# Designing a minibinder for a Campylobacterales four helix bundle protein

The target is a four helix bundle protein from Campylobacterales.

Target sequence: MGVSKEENSKRLRYIRLLGRFISGIIAWLSKADHPTKEQYDQKVDMNFRFLEKNEAVKLYKDEYTELEALGQKILDFRAGDETIETIKEELFYAQNQLEKRINARRYKKSKHDNHANDGW

Starting binder sequence: EDAILAFVAGLPPRKARRVRRALRTMSPRDRRRLDRLFARALREIERAEDPDAMFRAYERFRSEMSSSVKLDDDQVDAFDDAMIDAMFRAVNAQ

Predicted complex (target, then binder):
Amino acid sequence: MGVSKEENSKRLRYIRLLGRFISGIIAWLSKADHPTKEQYDQKVDMNFRFLEKNEAVKLYKDEYTELEALGQKILDFRAGDETIETIKEELFYAQNQLEKRINARRYKKSKHDNHANDGW
Amino acid sequence: EDAILAFVAGLPPRKARRVRRALRTMSPRDRRRLDRLFARALREIERAEDPDAMFRAYERFRSEMSSSVKLDDDQVDAFDDAMIDAMFRAVNAQ
Repeated sequence: MGVSKEENSKRLRYIRLLGRFISGIIAWLSKADHPTKEQYDQKVDMNFRFLEKNEAVKLYKDEYTELEALGQKILDFRAGDETIETIKEELFYAQNQLEKRINARRYKKSKHDNHANDGW
Repeated sequence: EDAILAFVAGLPPRKARRVRRALRTMSPRDRRRLDRLFARALREIERAEDPDAMFRAYERFRSEMSSSVKLDDDQVDAFDDAMIDAMFRAVNAQ
């Protein structure tokens, strides 16, 4: 309601950067051959630099705050003692749960919105 | 060779289609200008020594795109998203 066009533009860019940060780390974990915790920490640090350069903005939609929470989980594993196997299991599970929640919202929204037109 | 089209050939089909659609609505002159900016940004990102330099190259592209080519919001979003993808691809290749 009080969000300016400039603030909304910053919000959308931040969300895009956050999404790429998350998907980049998870894709790397999925494809890497025997990744180490040190490699994980370095990968996360290098990718997170792009978010550090961007001004943080308030996120008000549930799907965006859930995305931010997943990004924070990726960051939190840097300080922890979890094995790479555990990190992979936790992040893949969290990503799957987020995707399911997003799809459920889209289905529920579609049922309530009487839209004949899907502008995807 | 068109640098944007070569780059998007490696993207998921939905993202590639979005960029191709944005290009098709542009004049040939504007497409060439945008392609030169995109190609330069890709080279700068490739040569970058650290993530900060990569981000500066991305921001330069964004600024030059906005000042040099007349684009609607959806076109800007498509090219911005493509360049962000290029930046993250480069950092993860290191």

Every structure and binding effect described here is a computational prediction, not a measurement.

## 1. What happens with the binder swaps Asp81 to Pro and Asp85 to Pro?

Predicted binding is greatly reduced from the starting design. In the binder's helix 5, Asp81 forms salt bridges with target Arg16 and Arg20, and Asp85 with Arg20. With prolines there, the binder cannot be placed reliably on the target. Proline has no charge and disrupts helices, so both effects probably contribute.

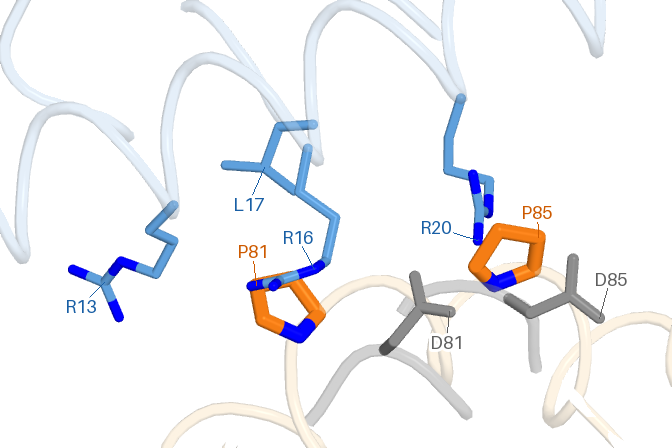
Asp81 to Pro and Asp85 to Pro, overlaid on the earlier pose near target Arg13, Arg16, Leu17 and Arg20, with old side chains gray, new ones orange and target residues blue. Each close-up shows one of several predicted models, with close polar atoms joined by dashes; only those that persist from model to model count as bonds in the text.

## 2. How does the binder fare with Val91 to Leu and Gln94 to Trp?

Predicted binding is reduced. Leu91, in helix 5, keeps valine's contacts with target Met46 and Phe50 and reaches Asn47. At the binder's tip, Trp94 rests against Met46, which glutamine only grazed. However, binder Phe88 loses target Asn47, and binder Asn92 loses its backbone hydrogen bond to target Lys43. The added bulk may displace these neighbours.

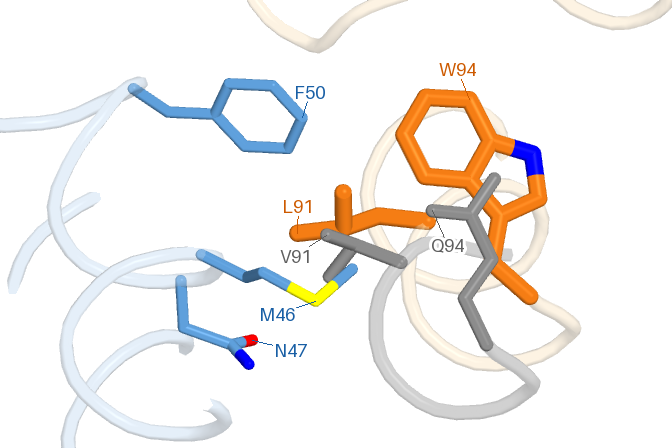
Val91 to Leu and Gln94 to Trp, with target Met46, Asn47 and Phe50.

## 3. What do Lys15 to Glu and Val91 to His do?

They sharply reduce predicted binding. Lys15, in binder helix 2, lies near the similarly charged target Arg20, while Glu15 finds no lasting partner. His91 stays against target Met46 and Phe50 and hydrogen bonds to Asn47. The binder's Phe88 and Asn92 lose the same contacts as in round 2, suggesting that a larger residue at 91 fits poorly.

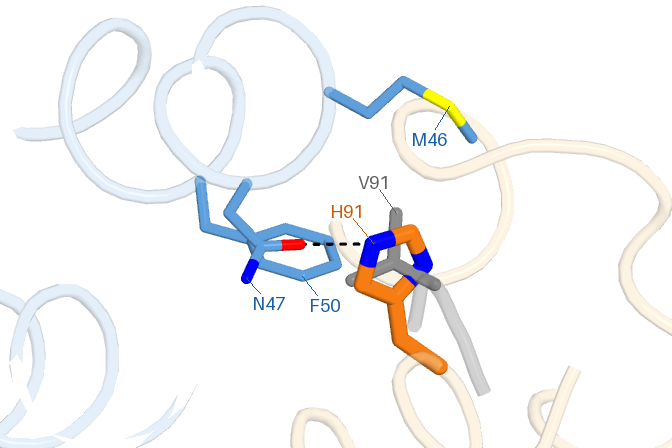
Val91 to His, with target Met46, Asn47 and Phe50.

## 4. What follows from Phe55 to Trp and Asp81 to Asn?

Predicted binding is improved, and this becomes the best design so far. Trp55, in binder helix 4, keeps phenylalanine's contacts with target Phe50 and Lys53 and extends to Leu17. Asn81 still lies against target Arg16, but trades aspartate's salt bridges for a hydrogen bond to Arg20. The larger ring plausibly covers more hydrophobic surface, though neither swap is tested alone.

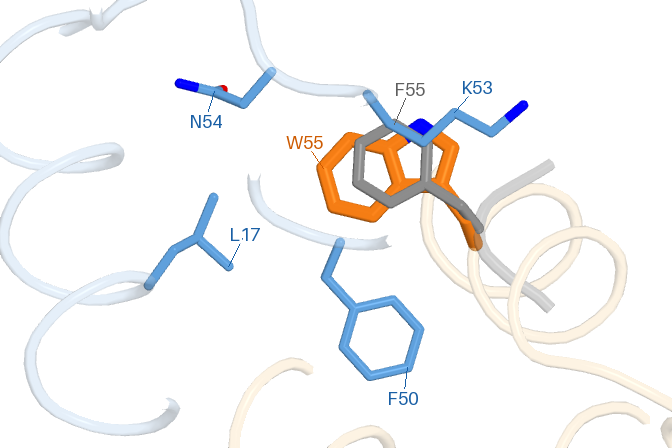
Phe55 to Trp, with target Leu17, Phe50, Lys53 and Asn54.

## 5. How do Arg24 to Val and Asp52 to Leu affect the binder?

Predicted binding is much reduced. Position 24, in helix 2, has no regular target contact with either residue. Asp52, in helix 4, forms salt bridges with target Arg49 and Lys53, whereas Leu52 only brushes Lys53. Losing an acid beside these positive residues is the likelier cause.

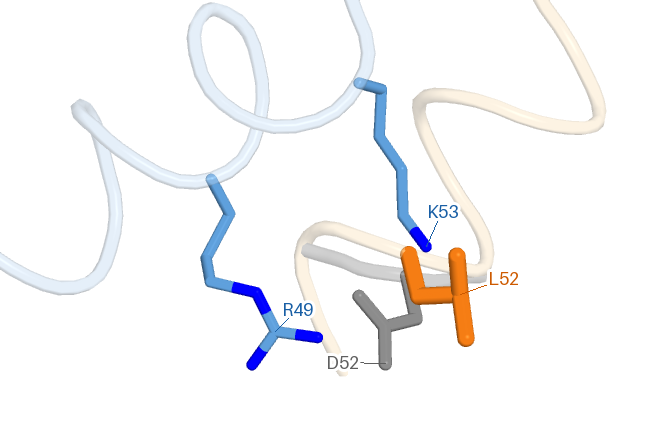
Asp52 to Leu, with target Arg49 and Lys53.

## 6. What is the effect of Asp77 to Glu and Phe88 to Ser?

The pair reduces predicted binding. In binder helix 5, Glu77 keeps the salt bridge to target Arg16 and also lies against that residue. Phe88 nestles among target Leu17, Arg20, Phe21 and Phe50, but Ser88 reaches only Arg20. A small polar side chain probably leaves this largely hydrophobic patch uncovered.

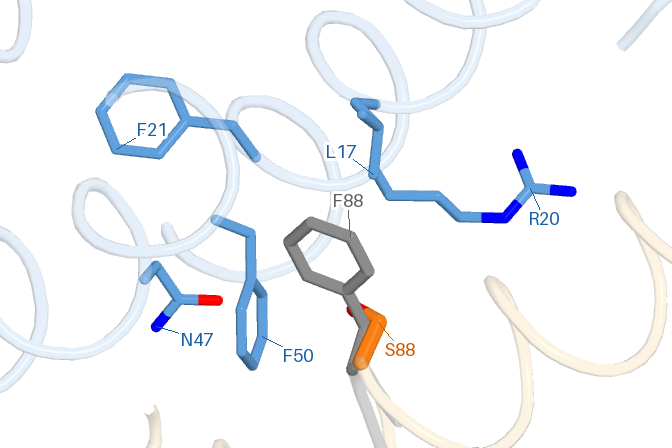
Phe88 to Ser, with target Leu17, Arg20, Phe21, Asn47 and Phe50.

## 7. What comes of Trp55 to Val and Phe88 to Leu?

Predicted binding is greatly reduced. Both of the binder's original rings touch target Leu17 and Phe50, from helices 4 and 5. Once they are replaced, no dependable arrangement of the complex emerges. Valine and leucine are hydrophobic too, so ring size and shape seem to matter.

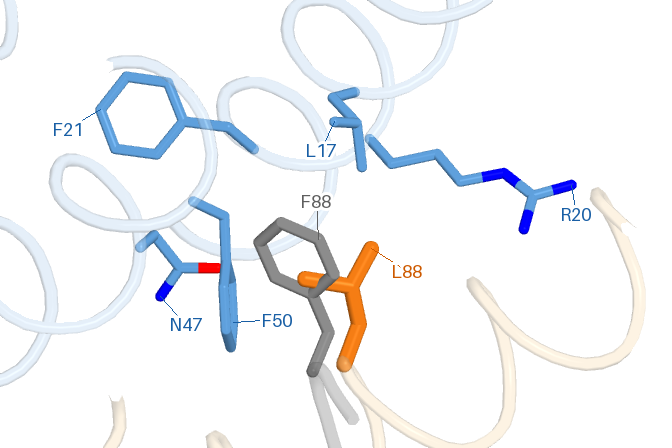
Phe88 to Leu, with target Leu17, Arg20, Phe21, Asn47 and Phe50.

## 8. How does the binder respond to Asp77 to Glu and Asn81 to Asp?

Predicted binding is improved, and both swaps are carried into the new best design so far. The longer Glu77 retains its salt bridge with target Arg16 and adds close contact with Leu12 and Arg16. Restoring Asp81 replaces a hydrogen bond to target Arg20 with salt bridges to Arg16 and Arg20, and binder Asp80 also pairs with Arg16. Acids appear to suit these arginines, and the result points to Ser88 as the liability in round 6.

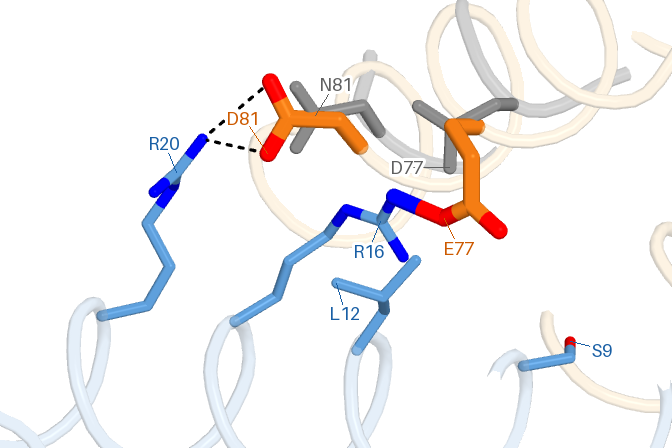
Asn81 to Asp and Asp77 to Glu, with target Ser9, Leu12, Arg16 and Arg20.

## 9. What do Asp74 to Gly and Asp85 to Gln bring?

They reduce predicted binding. Position 74, in binder helix 5, has no lasting target contact before or after. Gln85 touches and hydrogen bonds to target Arg20, but cannot form aspartate's salt bridge. Binder Asp81 also loses its salt bridge to target Arg16. Weaker charge pairing may be responsible, although glycine could also loosen the helix.

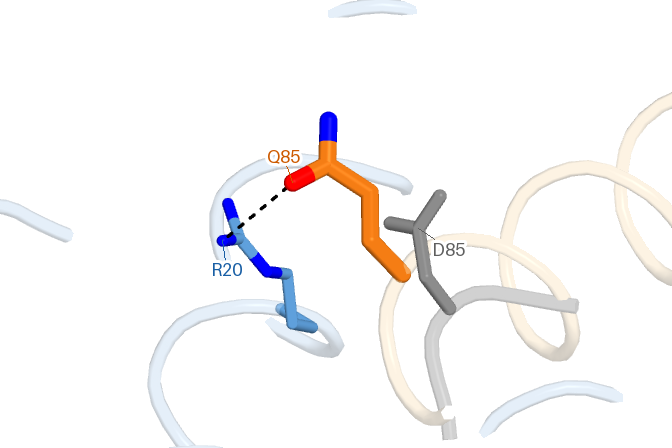
Asp85 to Gln, with target Arg20.

## 10. What about Ala57 to Pro together with Asp85 to Gln?

Predicted binding is reduced. Neither alanine nor proline at 57, in binder helix 4, engages the target consistently. Gln85 merely rests against target Arg20, and the salt bridge between binder Asp81 and target Arg16 disappears again. The repeat suggests that 85 needs its charge, but both companion swaps could also destabilize a helix.

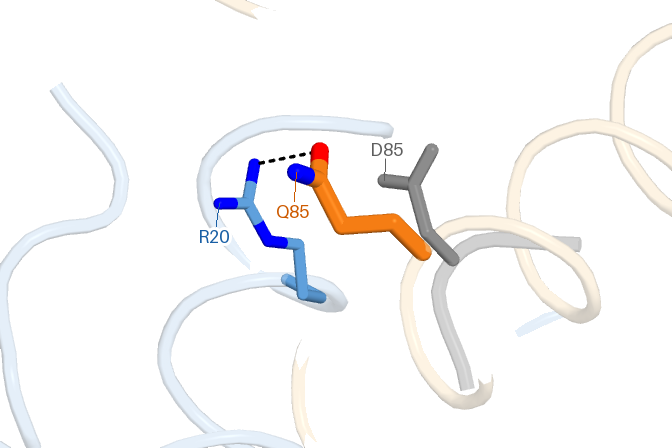
Asp85 to Gln, with target Arg20.

## 11. Where do Arg62 to Tyr and Asn92 to Phe lead?

Predicted binding is strongly reduced. Tyr62, in binder helix 4, stays against target Arg13 without arginine's repelling charge and hydrogen bonds to Ser9. Phe92, in helix 5, spreads across target Gly24, Ile25, Trp28, Lys43 and Asn47, but loses asparagine's hydrogen bond to Asn47. Elsewhere, binder Glu77 leaves target Leu12, and binder Asp81 loses its salt bridge to target Arg16. The new rings may shift the helix, so more contact need not mean a better fit.

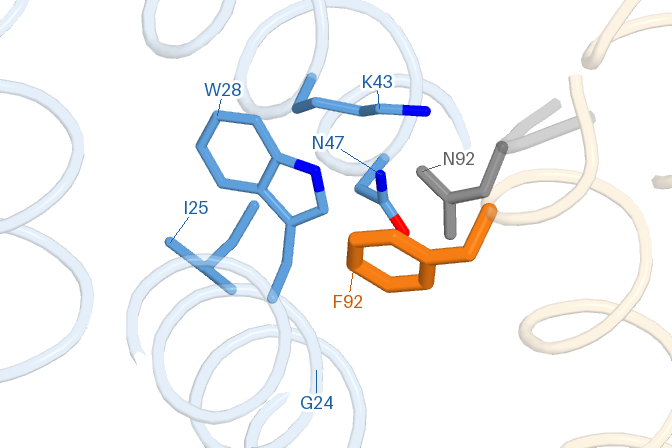
Asn92 to Phe, with target Gly24, Ile25, Trp28, Lys43 and Asn47.

## 12. What happens with Arg29 to Glu and Lys70 to Gly?

Predicted binding is improved, making this the best design so far. Position 29, in binder helix 3, and position 70, in a loop, make no sustained target contact before or after. Binder Glu77 gains a backbone hydrogen bond with target Arg16, but the contacts offer little explanation. A more negative binder may simply suit this positively charged surface.

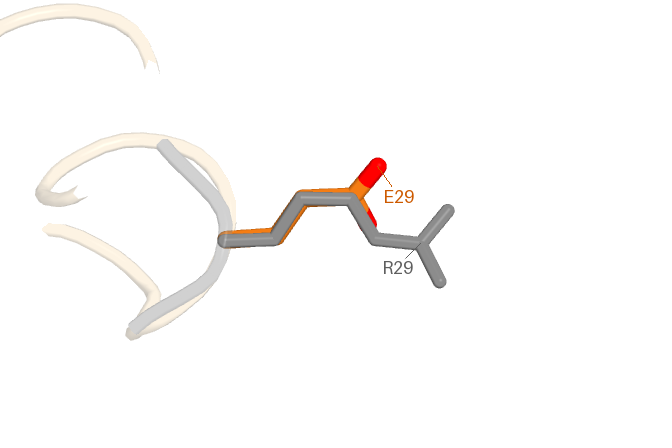
Arg29 to Glu, with no target residue near enough to draw.

## 13. How do Pro51 to Ala and Asp80 to Glu play out?

They reduce predicted binding. Pro51, in binder helix 4, sits against target Met46, Arg49 and Phe50, and the smaller alanine loses Met46. Glu80 adds a salt bridge with target Arg13 to the one with Arg16. Meanwhile, binder Glu77 loses its hydrogen bonds with target Ser9 and Arg16. Either the lost packing or the disturbance of Glu77 could outweigh the new pairing.

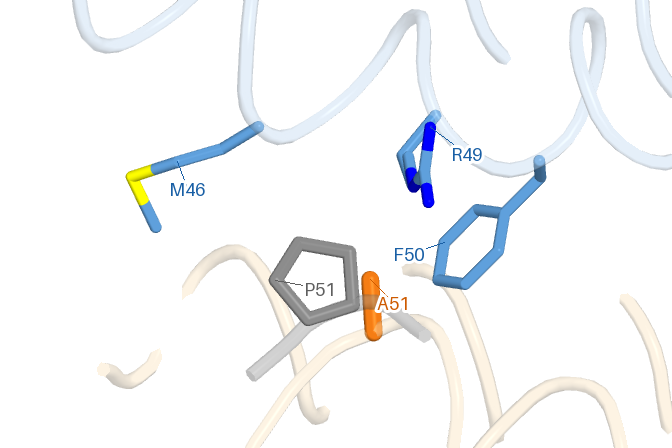
Pro51 to Ala, with target Met46, Arg49 and Phe50.

## 14. What results from Glu77 to Asn and Asp80 to Gln?

Predicted binding is reduced. Both binder acids form salt bridges with target Arg16, and Glu77 also hydrogen bonds to Ser9 and lies against Leu12. Asn77 only skims Ser9 and Leu12, and Gln80 hardly reaches Arg13. Neutral amides apparently cannot hold Arg16 as the acids do.

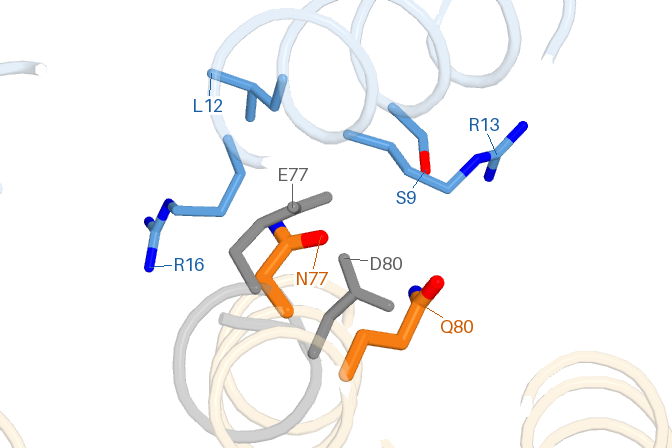
Glu77 to Asn and Asp80 to Gln, with target Ser9, Leu12, Arg13 and Arg16.

## 15. What is the effect of Asp73 to Glu and Phe88 to Leu?

Predicted binding is reduced by a wide margin. Asp73, in binder helix 5, forms a salt bridge with target Lys5, which Glu73 only grazes despite its equal charge. Leu88 keeps target Arg20 and Phe50 but loses Leu17, Phe21 and Asn47. Together with rounds 6 and 7, this suggests that 88 needs its ring, though the lost salt bridge may contribute.

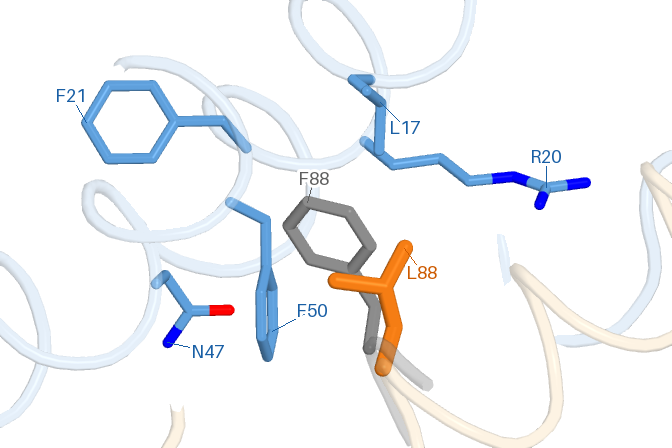
Phe88 to Leu, with target Leu17, Arg20, Phe21, Asn47 and Phe50.

## 16. How does the binder fare with Met54 to Val and Glu77 to Gln?

Predicted binding is greatly reduced. Val54, in helix 4, still touches target Phe50, as methionine does. Gln77 keeps contact with target Leu12 and hydrogen bonds to Ser9 and Arg16, but the salt bridge is gone. Since glutamine nearly matches glutamate in shape, charge may be what counts. Valine's short, branched side chain could also fit the helix less well.

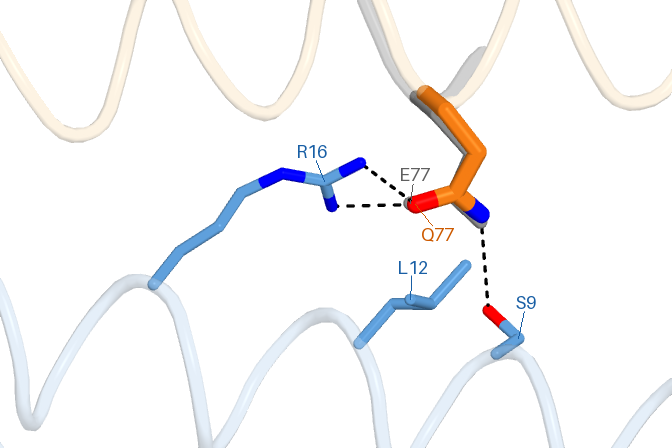
Glu77 to Gln, with target Ser9, Leu12 and Arg16.

## 17. What do Arg18 to Gln and Val91 to Glu do?

They reduce predicted binding. Gln18, in binder helix 2, removes a positive charge near target Arg16 and makes no lasting contact. Glu91 keeps target Phe50 but loses Met46, as does binder Gln94. A charged side chain probably suits this hydrophobic spot less well than valine.

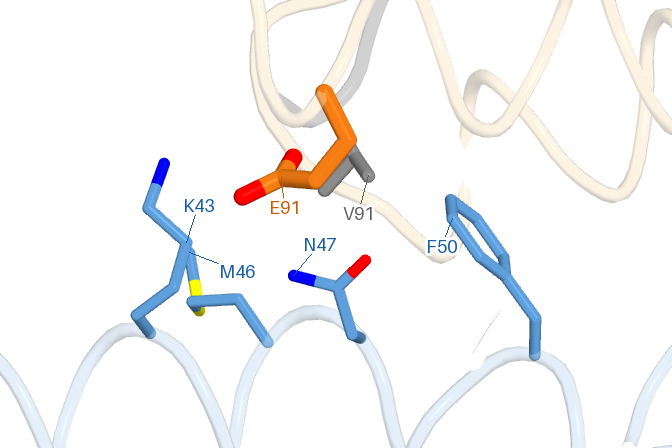
Val91 to Glu, with target Lys43, Met46, Asn47 and Phe50.

## What does this target want from a binder?

The best design overall comes from round 12 and carries Arg29 to Glu, Phe55 to Trp, Lys70 to Gly and Asp77 to Glu. Its predicted binding is greatly improved over the start, and its interface is modelled with confidence.

Final binder sequence: EDAILAFVAGLPPRKARRVRRALRTMSPEDRRRLDRLFARALREIERAEDPDAMWRAYERFRSEMSSSVGLDDDQVEAFDDAMIDAMFRAVNAQ

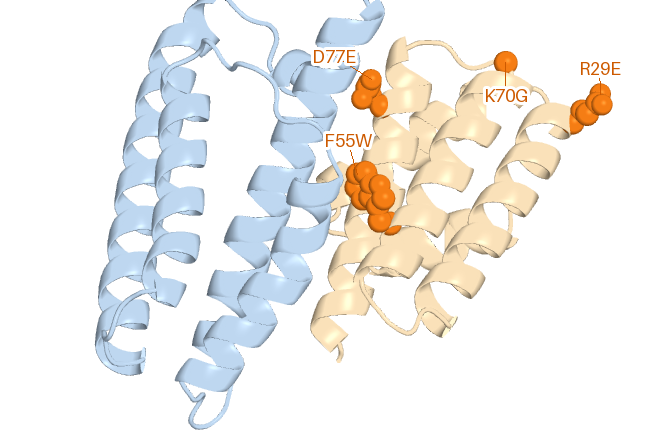
The final complex, with the target pale blue, the binder pale orange and side chains that differ from the start as orange spheres.

Binder helices 4 and 5 carry the interface. Because swaps come in pairs, preferences at single positions are inferences.

The predictions favor large aromatic rings at binder Trp55 and Phe88, covering target Leu17 and Phe50, with Phe88 also reaching Phe21. Around them, they favor Pro51, Met54 and a compact Val91 against the target's Met46 and Phe50 patch, and Asn92 as a hydrogen bond partner for target Asn47.

They also favor acids facing the target's positive residues: binder Glu77, Asp80 and Asp81 at Arg16, Asp85 at Arg20, Asp52 at Arg49, and Asp73 at Lys5. Less positive charge away from the interface may help, although the rounds that remove it at binder positions 15, 18, 24 or 62 bring no predicted gain alongside their companion swaps.

The predictions argue against neutralizing the interface acids, shrinking the aromatic rings, introducing proline within the helices, or putting bulkier side chains at binder positions 91 and 92.